**A nanobody against subunit F of a bacterial sodium pump: mutations at the interface**

The target is subunit F of the Na(+)-translocating NADH-quinone reductase from Bacteroidota, a membrane enzyme that couples electron transfer to sodium pumping; the chain used here may be only one domain of it. The binder is a nanobody, a single antibody domain that grips mainly through three loops, CDR1, CDR2 and CDR3. Every structure and every binding effect described here is computed, not measured at the bench. Residues are counted sequentially along each chain as shown, not by an antibody numbering scheme.

The target sequence is: MNIVGRELEADGFEFMAVNSKPKKNPQFMCLKEKKLHFIVVRNVVYPKNPRAYDTVFMKKMKENAEKFEARAYYAGVGLSNATDQKLPVSLNEDYVVDYDGLIEV

The starting nanobody is: QVQLVESGGGLVQAGGSLRLSCAASGFTIRGRAMYWYRQAPGKEREWVAAIAIDGGLTEYADSVKGRFTISRDNAKNTVYLQMNSLKPEDTAVYYCYVLLDDDYWGQGTQVTVSA

Predicted starting complex, target first:
Amino acid sequence: MNIVGRELEADGFEFMAVNSKPKKNPQFMCLKEKKLHFIVVRNVVYPKNPRAYDTVFMKKMKENAEKFEARAYYAGVGLSNATDQKLPVSLNEDYVVDYDGLIEV
Amino acid sequence: QVQLVESGGGLVQAGGSLRLSCAASGFTIRGRAMYWYRQAPGKEREWVAAIAIDGGLTEYADSVKGRFTISRDNAKNTVYLQMNSLKPEDTAVYYCYVLLDDDYWGQGTQVTVSA
């Protein structure tokens, strides 16, 4: 969430809405180049692939976005233990972020 | 000429209600998503509500969810914002917005909520 929001701001997106609650509506509704973007953010813990998203859910998000004349995107944020990626990720310990931008659905 | 004209603002006591209207001309709102924004003195303009092209899906900022209702009347080419349980924090200029080939904003209507 924080890394995605920071990259969006750095890339010149204008935030129209921010929703911090997981599993509800897109986390970001953003405008860039006169196009509205609905962005779903998911934290994905190693070894799961952060670029693989729930296709059934994202199809619904795409359909909803189209009703607002918007394009839907997925932002997967990979998390792994900073010491050894085979170890669990904990908010109490250092972790590494693997984030490679937006994927259009 | 695309134009959005807001009306219905005014002074109201906390706990009260107002209904804002946004009359559109120069395009038809049918088939278009429509939005309400607001701007309080000294603050950035913030999104308040959105209504989908078919009117069956609406979205709200967390600060107004459950209190405000966006609606549309395509025959009158008008979008509404019903504001209930108003708080002093809702004091702002309210703007109607649409994205067509460009951004189009109304001139806004003042809502003032007294304690």
């Amino acid at each position: 969430m924080n890394i995605v929001g920071r990259e969006l701001e750095a890339d010149g997106f204008e935030f129209m809405a921010v929703n911090s609650k997981p599993k509800k509506n897109p986390q970001f509704m953003c405008l860039k180049e006169k196009k509205l973007h609905f962005i779903v953010v998911r934290n994905v813990v190693y070894p799961k692939n952060p670029r693989a998203y729930d296709t059934v859910f994202m199809k619904k998000m795409k359909e909803n976005a189209e009703k607002f004349e918007a394009r839907a995107y997925y932002a997967g944020v990979g998390l792994s233990n900073a010491t050894d990626q085979k170890l669990p990720v904990s908010l109490n310990e250092d972790y590494v972020v693997d984030y490679d931008g937006l994927i259009e659905v | 000429q695309v134009q959005l004209v807001e009306s219905g603002g005014g002074l109201v006591q906390a706990g009260g209600s107002l209904r804002l209207s946004c009359a559109a001309s120069g395009f038809t709102i049918r088939g278009r998503a429509m939005y309400w924004y607001r701007q309080a003195p000294g603050k950035e303009r913030e999104w308040v509500a959105a209504i989908a092209i078919d009117g069956g899906l609406t979205e709200y900022a967390d600060s107004v969810k459950g209190r405000f209702t966006i609606s549309r009347d395509n025959a009158k080419n008008t979008v509404y914002l019903q504001m209930n349980s108003l708080k002093p924090e809702d004091t702002a200029v309210y703007y109607c917005y649409v994205l067509l080939d460009d951004d189009y904003w109304g001139q806004g209507t003042q809502v003032t909520v007294s304690a």

In its modelled pose, the starting design covers a strand surface (M16, A17, M29, L31, K34, L36) and a neighboring stretch from N64 to E69. In CDR1, R32 forms a salt bridge with the target's E69, A33 rests on F68 and bonds to E69 through its own backbone, and Y35 lies against L36. In CDR2, A50, A52, L57 and E59 surround F68, while I53 pairs backbone to backbone with K67. In CDR3, Y97 meets M16, L99 lies along K34, and D102 forms a salt bridge with K34. The framework residues Y37 and W47 add contacts at M16. This design is the first current lead.

The first mutant carries G31H+L57S+Y97M, one mutation in each CDR. Set against the current lead, it comes out better, by prediction. At position 31, glycine and histidine alike make only slight contact with the target's E69. L57 lies against N64, K67 and F68; S57 keeps only F68. Y97 rests on M16, whereas M97 has no steady partner. L99 also loses K34, while E59 gains M29. The contact list thus shrinks as the prediction improves, so the contacts do not explain the gain, and it cannot be assigned to any one mutation. The triple mutant becomes the current lead.

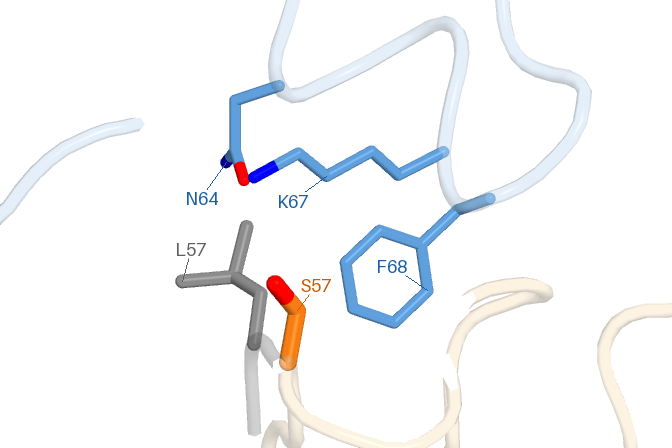
Close-up of L57S, with the old side chain in gray, the new one in orange and the target's N64, K67 and F68 in blue. Each close-up shows one of several predicted models, with close polar atoms joined by dashes; a bond that most other predictions lack is treated as absent in the text.

The next mutant is H31Y+E59Y+D101E. This variant binds the target worse, probably. Y31 touches E69 as slightly as H31 does, and residue 101 in CDR3 has no steady contact in either form. The visible change is in CDR2: E59 lies against M29 and F68, and Y59 keeps both, adds P26 and F38, and hydrogen-bonds to N64. Elsewhere D54 gains contact with K67, but A33 loses its backbone bond to E69. That lost bond may outweigh the new contacts, though this is only an inference. The current lead stays as it was.

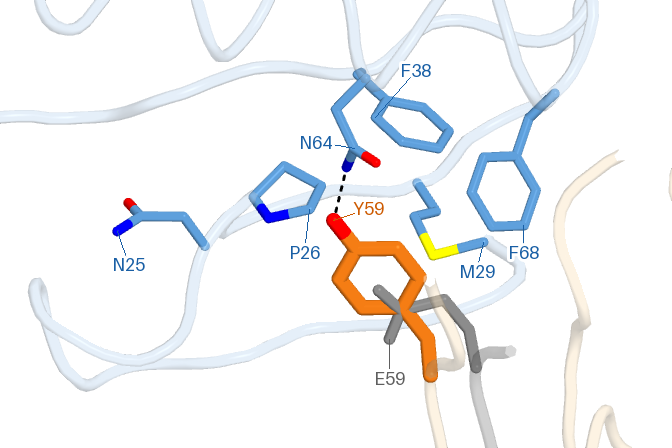
Close-up of E59Y, with the target's N25, P26, M29, F38, N64 and F68 drawn.

R32N is tested alone, in CDR1. Relative to the current lead, it probably binds much worse. R32 holds the target's E69 through a salt bridge. With N32, the modelling does not settle on a reliable placement, so no new contacts can be read. The likely reason is charge: asparagine is neutral and cannot form a salt bridge with the acidic E69. As the only change, R32N carries the whole predicted loss, and it is not carried forward.

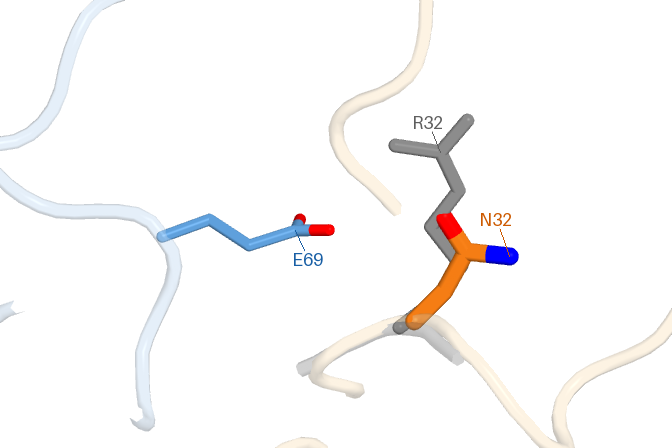
Close-up of R32N, with the target's E69 drawn.

A52L+I53Q+D102P changes two CDR2 residues and one in CDR3. When these are introduced into the current lead, predicted binding to the target is severely weakened. Before the change, A52 sits against K67 and F68, I53 pairs with the K67 backbone and covers K67 and E69, and D102 forms a salt bridge with K34. Afterward the complex has no dependable modelled pose. One probable contributor is D102P, since proline has no charge to offer K34, but the three mutations cannot be separated. The current lead is retained.

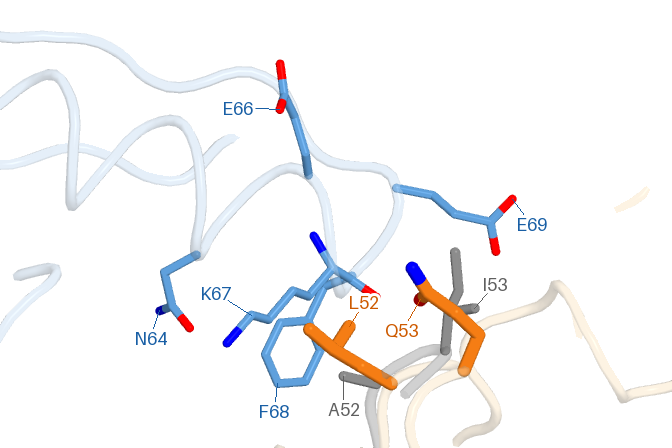
Close-up of I53Q and A52L, the variant laid onto the earlier design's pose, with the target's N64, E66, K67, F68 and E69 drawn.

A33H+A52M+S57Y places three larger side chains around the target's F68. It likely disfavors complex formation, and strongly. In the current lead, A33, A52 and S57 all rest on F68; A33 also bonds to E69 through its backbone, and A52 reaches K67. The mutant's own arrangement cannot be modelled with confidence. Crowding is a reasonable inference, because small residues line F68 here and all three replacements are bulkier. Which one matters most is unknown, and none is kept.

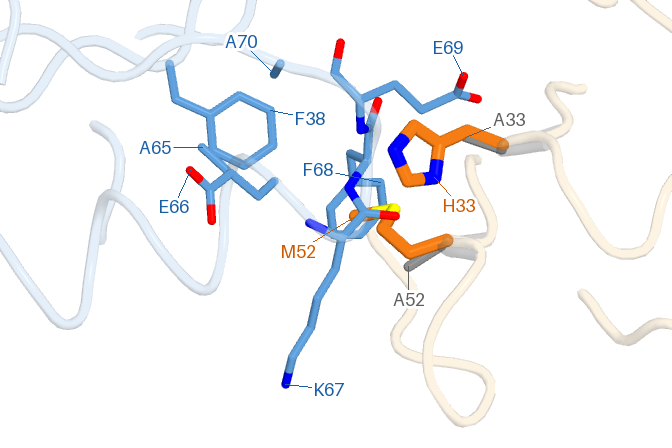
Close-up of A33H and A52M, the variant laid onto the earlier design's pose, with the target's F38, A65, E66, K67, F68, E69 and A70 drawn.

H31N+I53H pairs a CDR1 mutation with one in CDR2. Mutant against current lead: far worse, by prediction. H31 makes only slight contact with E69, while I53 pairs with the K67 backbone and covers K67 and E69. No trustworthy pose emerges for the mutant. Histidine is more polar than isoleucine and may be a poorer cover for the K67 side chain, but N31 could share the blame. The current lead does not change.

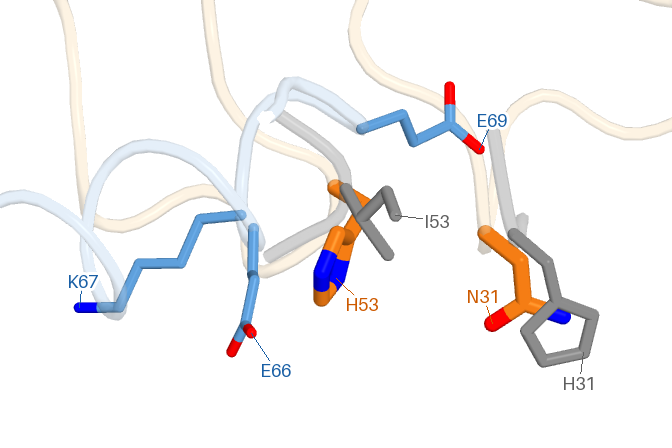
Close-up of I53H and H31N, with the target's E66, K67 and E69 drawn.

H31R+D103Y alters CDR1 and CDR3. This variant binds the target better, probably. R31 touches E69 no more than H31 does. D103 has only a marginal contact with K34, whereas Y103 lies against L31 and K34 and its side chain hydrogen-bonds to the K34 backbone. L99 also regains K34, though W47 loses M29. The aromatic ring, large enough to cover L31 and K34, is the likelier source of the gain, but H31R came with it and the two are not separated. This mutant becomes the current lead.

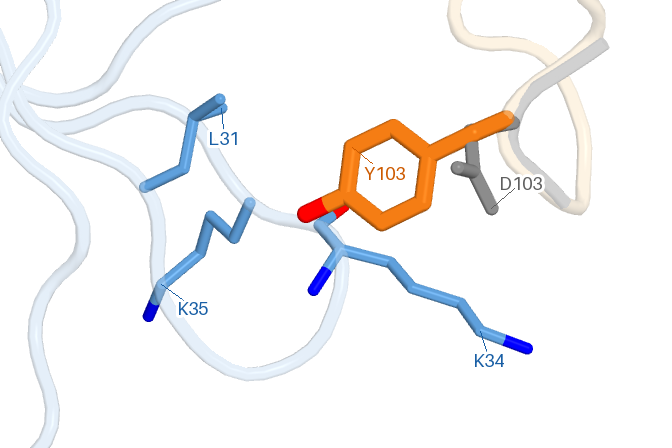
Close-up of D103Y, with the target's L31, K34 and K35 drawn.

A33P+D102G+Y103N returns to CDR1 and the same stretch of CDR3. Relative to the current lead, it probably binds much worse. A33 contributes its F68 contact and backbone bond to E69, D102 its salt bridge with K34, and Y103 its cover over L31 and K34. For the mutant, the model offers no reliable arrangement. Glycine has no side chain with which to hold K34, which may account for part of the loss; the shares of the other two mutations are unknown. The current lead stands.

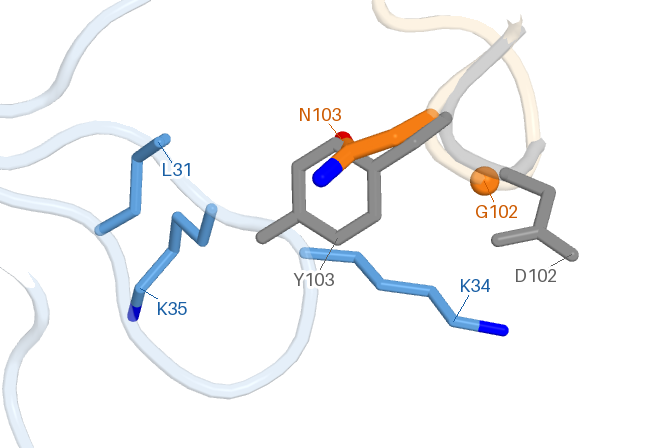
Close-up of Y103N and D102G, the variant laid onto the earlier design's pose, with the target's L31, K34 and K35 drawn.

A50V+L99E+D102Q touches the F68 side of the interface and the K34 side together. When it is introduced into the current lead, predicted binding to the target is greatly weakened. A50 sits on F68, L99 lies along K34, and D102 both touches K34 and forms a salt bridge with it. The mutant's contacts cannot be read, because its pose is uncertain. Glutamine is close to aspartate in character but uncharged, so the salt bridge with K34 is probably lost. The combination is set aside, with no single mutation identified as the cause.

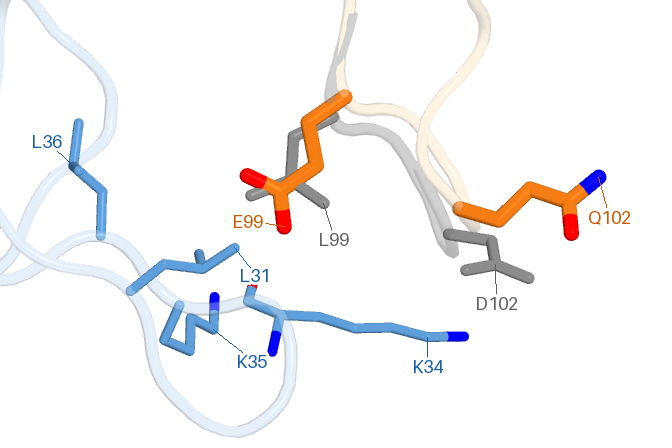
Close-up of L99E and D102Q, with the target's L31, K34, K35 and L36 drawn.

R31Y+D102E+Y103F makes milder substitutions at familiar positions. It likely disfavors complex formation, by a wide margin. R31 has only its slight contact with E69; D102 and Y103 both engage K34. D102E keeps the negative charge on a longer side chain, and Y103F keeps the ring. Again the modelled complex is not well defined. Phenylalanine lacks the hydroxyl of tyrosine, so it cannot replace the side-chain hydrogen bond to the K34 backbone; that may contribute, alongside the other two changes. The current lead is kept.

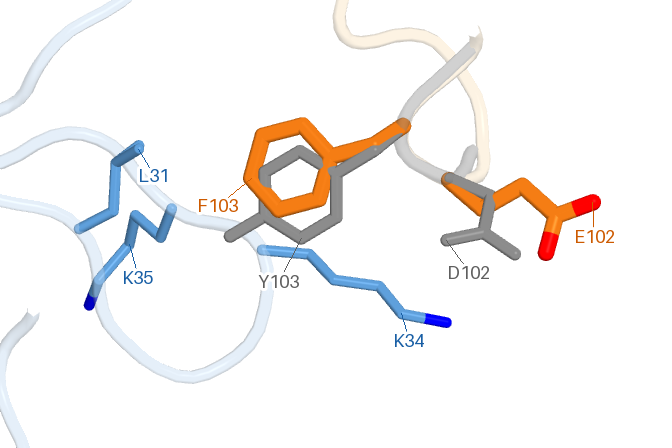
Close-up of Y103F and D102E, the variant laid onto the earlier design's pose, with the target's L31, K34 and K35 drawn.

Y103R is a single mutation in CDR3. Mutant against current lead: worse, by prediction. Y103 covers L31 and K34 and bonds to the K34 backbone; R103 gives that up and forms a salt bridge with the target's E14. The change spreads: Y35 loses L36, L99 loses K34, and A33 loses its backbone bond to E69. New hydrogen bonds appear from Y37 to the M16 backbone, S57 to K67 and E59 to N64, yet they do not make up the predicted deficit. Arginine is probably unwelcome beside K34 because both are positively charged. Y103 remains in the current lead.

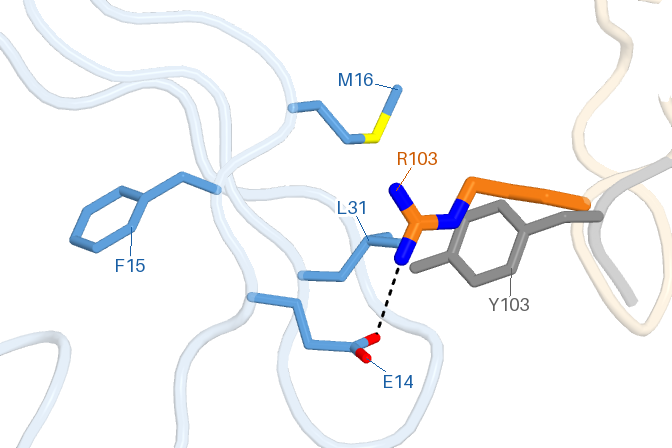
Close-up of Y103R, the old binder laid onto the new pose, with the target's E14, F15, M16 and L31 drawn.

L99I, also in CDR3, exchanges one hydrophobic side chain for another of the same size but different branching. This variant binds the target better, probably. L99 lies along K34, and so does I99; no other contact is gained or lost. The contacts therefore do not explain the improvement, although the mutation stands alone and the predicted gain belongs to it. L99I is carried forward in the new current lead.

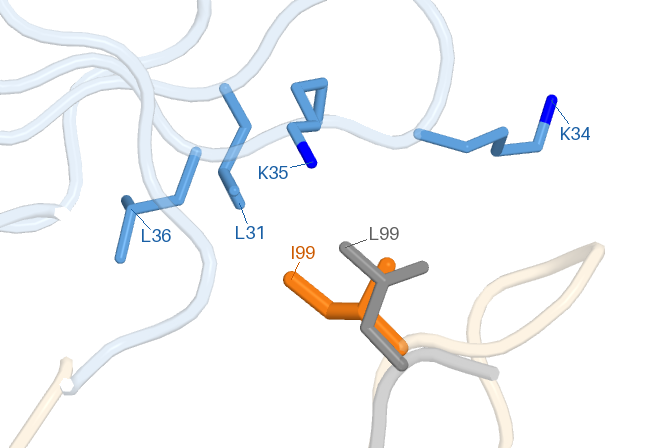
Close-up of L99I, with the target's L31, K34, K35 and L36 drawn.

I53R+S57L+Y103S combines two CDR2 mutations with one in CDR3. Relative to the current lead, it probably binds much worse. I53 pairs with the K67 backbone and covers K67 and E69, S57 rests on F68, and Y103 holds L31 and K34. The mutant has no pose firm enough to interpret. Arginine at 53 puts a positive charge near the positive K67, a plausible source of repulsion, but the other changes may matter as much. The current lead is unchanged.

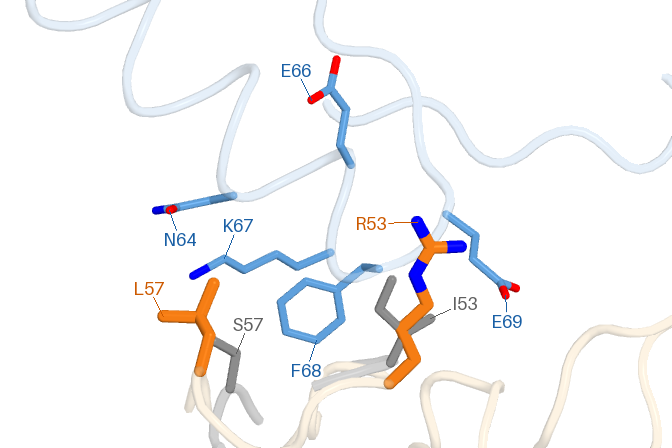
Close-up of I53R and S57L, with the target's N64, E66, K67, F68 and E69 drawn.

R31D+A33K changes two CDR1 residues on either side of R32. When it is introduced into the current lead, predicted binding to the target is drastically weakened. R31 lies at the edge of E69, and A33 rests on F68 while its backbone bonds to E69. The modelling gives no clear position for the mutant. Aspartate brings a negative charge toward the negative E69, which probably hurts; the long lysine at 33 may add to the problem. Neither is kept.

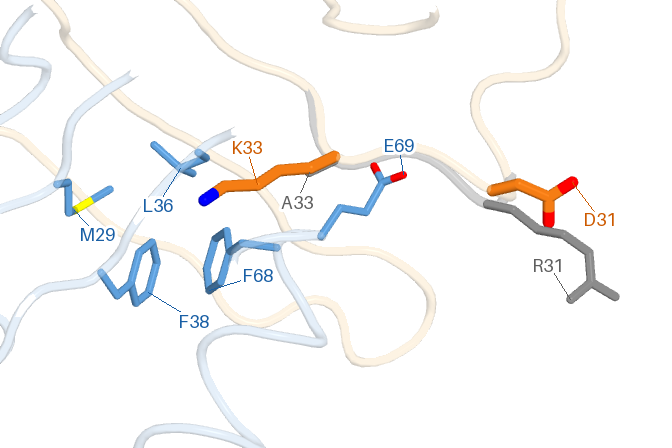
Close-up of A33K and R31D, the variant laid onto the earlier design's pose, with the target's M29, L36, F38, F68 and E69 drawn.

I53K+S57L+Y103S differs from the earlier I53R triple mutant only in having lysine at 53. It likely disfavors complex formation, again strongly. The contacts at stake are the same: I53 at K67 and E69, S57 at F68, Y103 at L31 and K34. Here too the mutant's placement is unresolved. Serine is too small to replace the cover that tyrosine gives L31 and K34, a likely contributor, though the combination does not isolate it. The current lead holds.

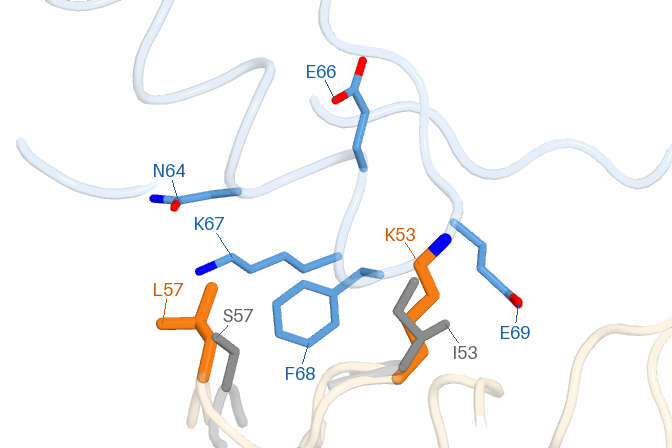
Close-up of I53K and S57L, with the target's N64, E66, K67, F68 and E69 drawn.

I53T+S57F stays within CDR2. Mutant against current lead: worse, by prediction. T53 keeps the backbone pairing with K67, adds a side-chain hydrogen bond to the K67 backbone and still touches E69, but it no longer covers the K67 side chain as I53 does. F57 rests on F68, as S57 does. The smaller, more polar threonine may lose useful hydrophobic cover, but F57 could also be responsible. The current lead stays in place.

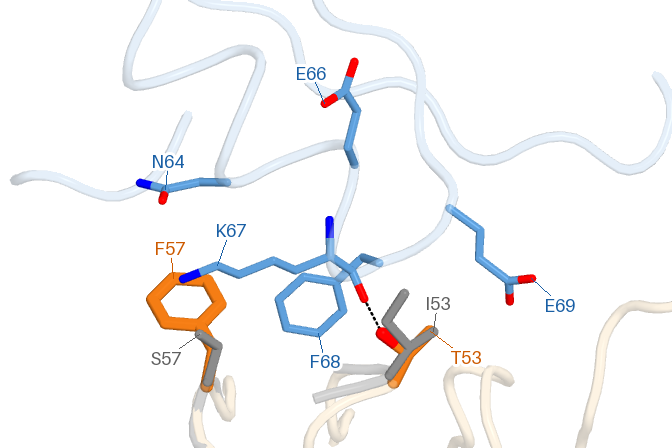
Close-up of I53T and S57F, with the target's N64, E66, K67, F68 and E69 drawn.

Y35F+I51F+I53L makes three conservative hydrophobic or aromatic exchanges. This variant binds the target worse, probably. F35 still meets M16 and L36, F51 grazes F68 as I51 does, and L53 keeps both the backbone pairing with K67 and the contacts with K67 and E69. There are even additions: A33 touches E69, D54 touches K67, and D62 forms a salt bridge with K21. Nothing in these contacts accounts for the predicted loss, and no single mutation can be blamed. The current lead remains.

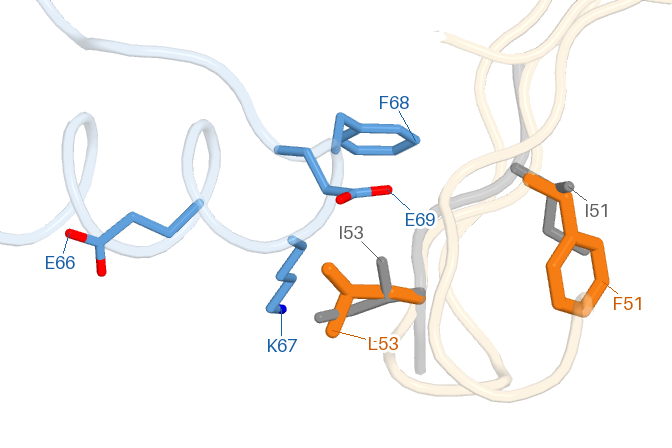
Close-up of I53L and I51F, with the target's E66, K67, F68 and E69 drawn.

Y103S is now tested alone. Relative to the current lead, it probably binds much worse. Y103 covers L31 and K34 and bonds to the K34 backbone; S103 only grazes L31, and I99 loses K34 as well. S57 gains a hydrogen bond to K67 and D62 a salt bridge with K21, without rescuing the prediction. Serine is probably too small to fill the place of the tyrosine ring. This result also bears on the two triple mutants containing Y103S: that mutation alone could account for their predicted losses, so they say little about R53, K53 or L57. The current lead is not replaced.

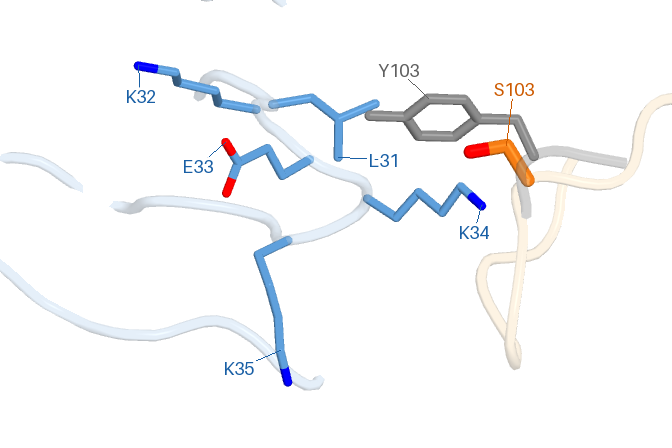
Close-up of Y103S, with the target's L31, K32, E33, K34 and K35 drawn.

The overall best is therefore the design completed by L99I. It differs from the starting nanobody by G31R, L57S, Y97M, L99I and D103Y, and is predicted to bind far better than that start.

The best design is: QVQLVESGGGLVQAGGSLRLSCAASGFTIRRRAMYWYRQAPGKEREWVAAIAIDGGSTEYADSVKGRFTISRDNAKNTVYLQMNSLKPEDTAVYYCMVILDDYYWGQGTQVTVSA

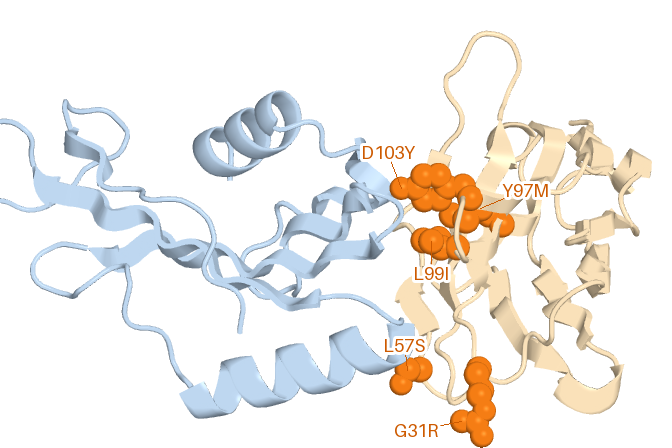
The whole final complex, with the target in pale blue, the binder in pale orange and the side chains that differ from the start as orange spheres.

What the predictions favor on this target is a binder that answers three features: the acidic E69, the aromatic F68 with its neighbor K67, and the strand residues L31 and K34. For E69, the clearest need is a positive charge at R32, since R32N alone is predicted to be very costly. Position 31, close by, appears in improved designs as histidine and then arginine, while N, D and Y there occur only in weaker combinations; a basic residue looks suitable, though it was never isolated.

Around F68, small side chains seem to fit best. A33, A50 and A52 were replaced only in combinations that fared much worse, so keeping them is prudent rather than proven. S57 belongs to an improved combination, and larger residues there later appear only in weaker ones. I53 should stay hydrophobic and keep its backbone pairing with K67; every replacement tried came with a predicted loss, but always in company.

At K34, the predictions favor a negative charge from D102, a hydrophobic residue at 99, with isoleucine preferred over leucine, and tyrosine at 103. Position 103 gives the firmest lesson of the three: arginine alone is predicted to be worse and serine alone much worse. The things to avoid are therefore loss of the charge at 32, a small or positively charged residue at 103 and, with less certainty, bulk against F68, an acidic residue at 31 and removal of the charge at 102. Added contacts are not a reliable guide by themselves, since several mutants gain them and are still predicted to bind less well.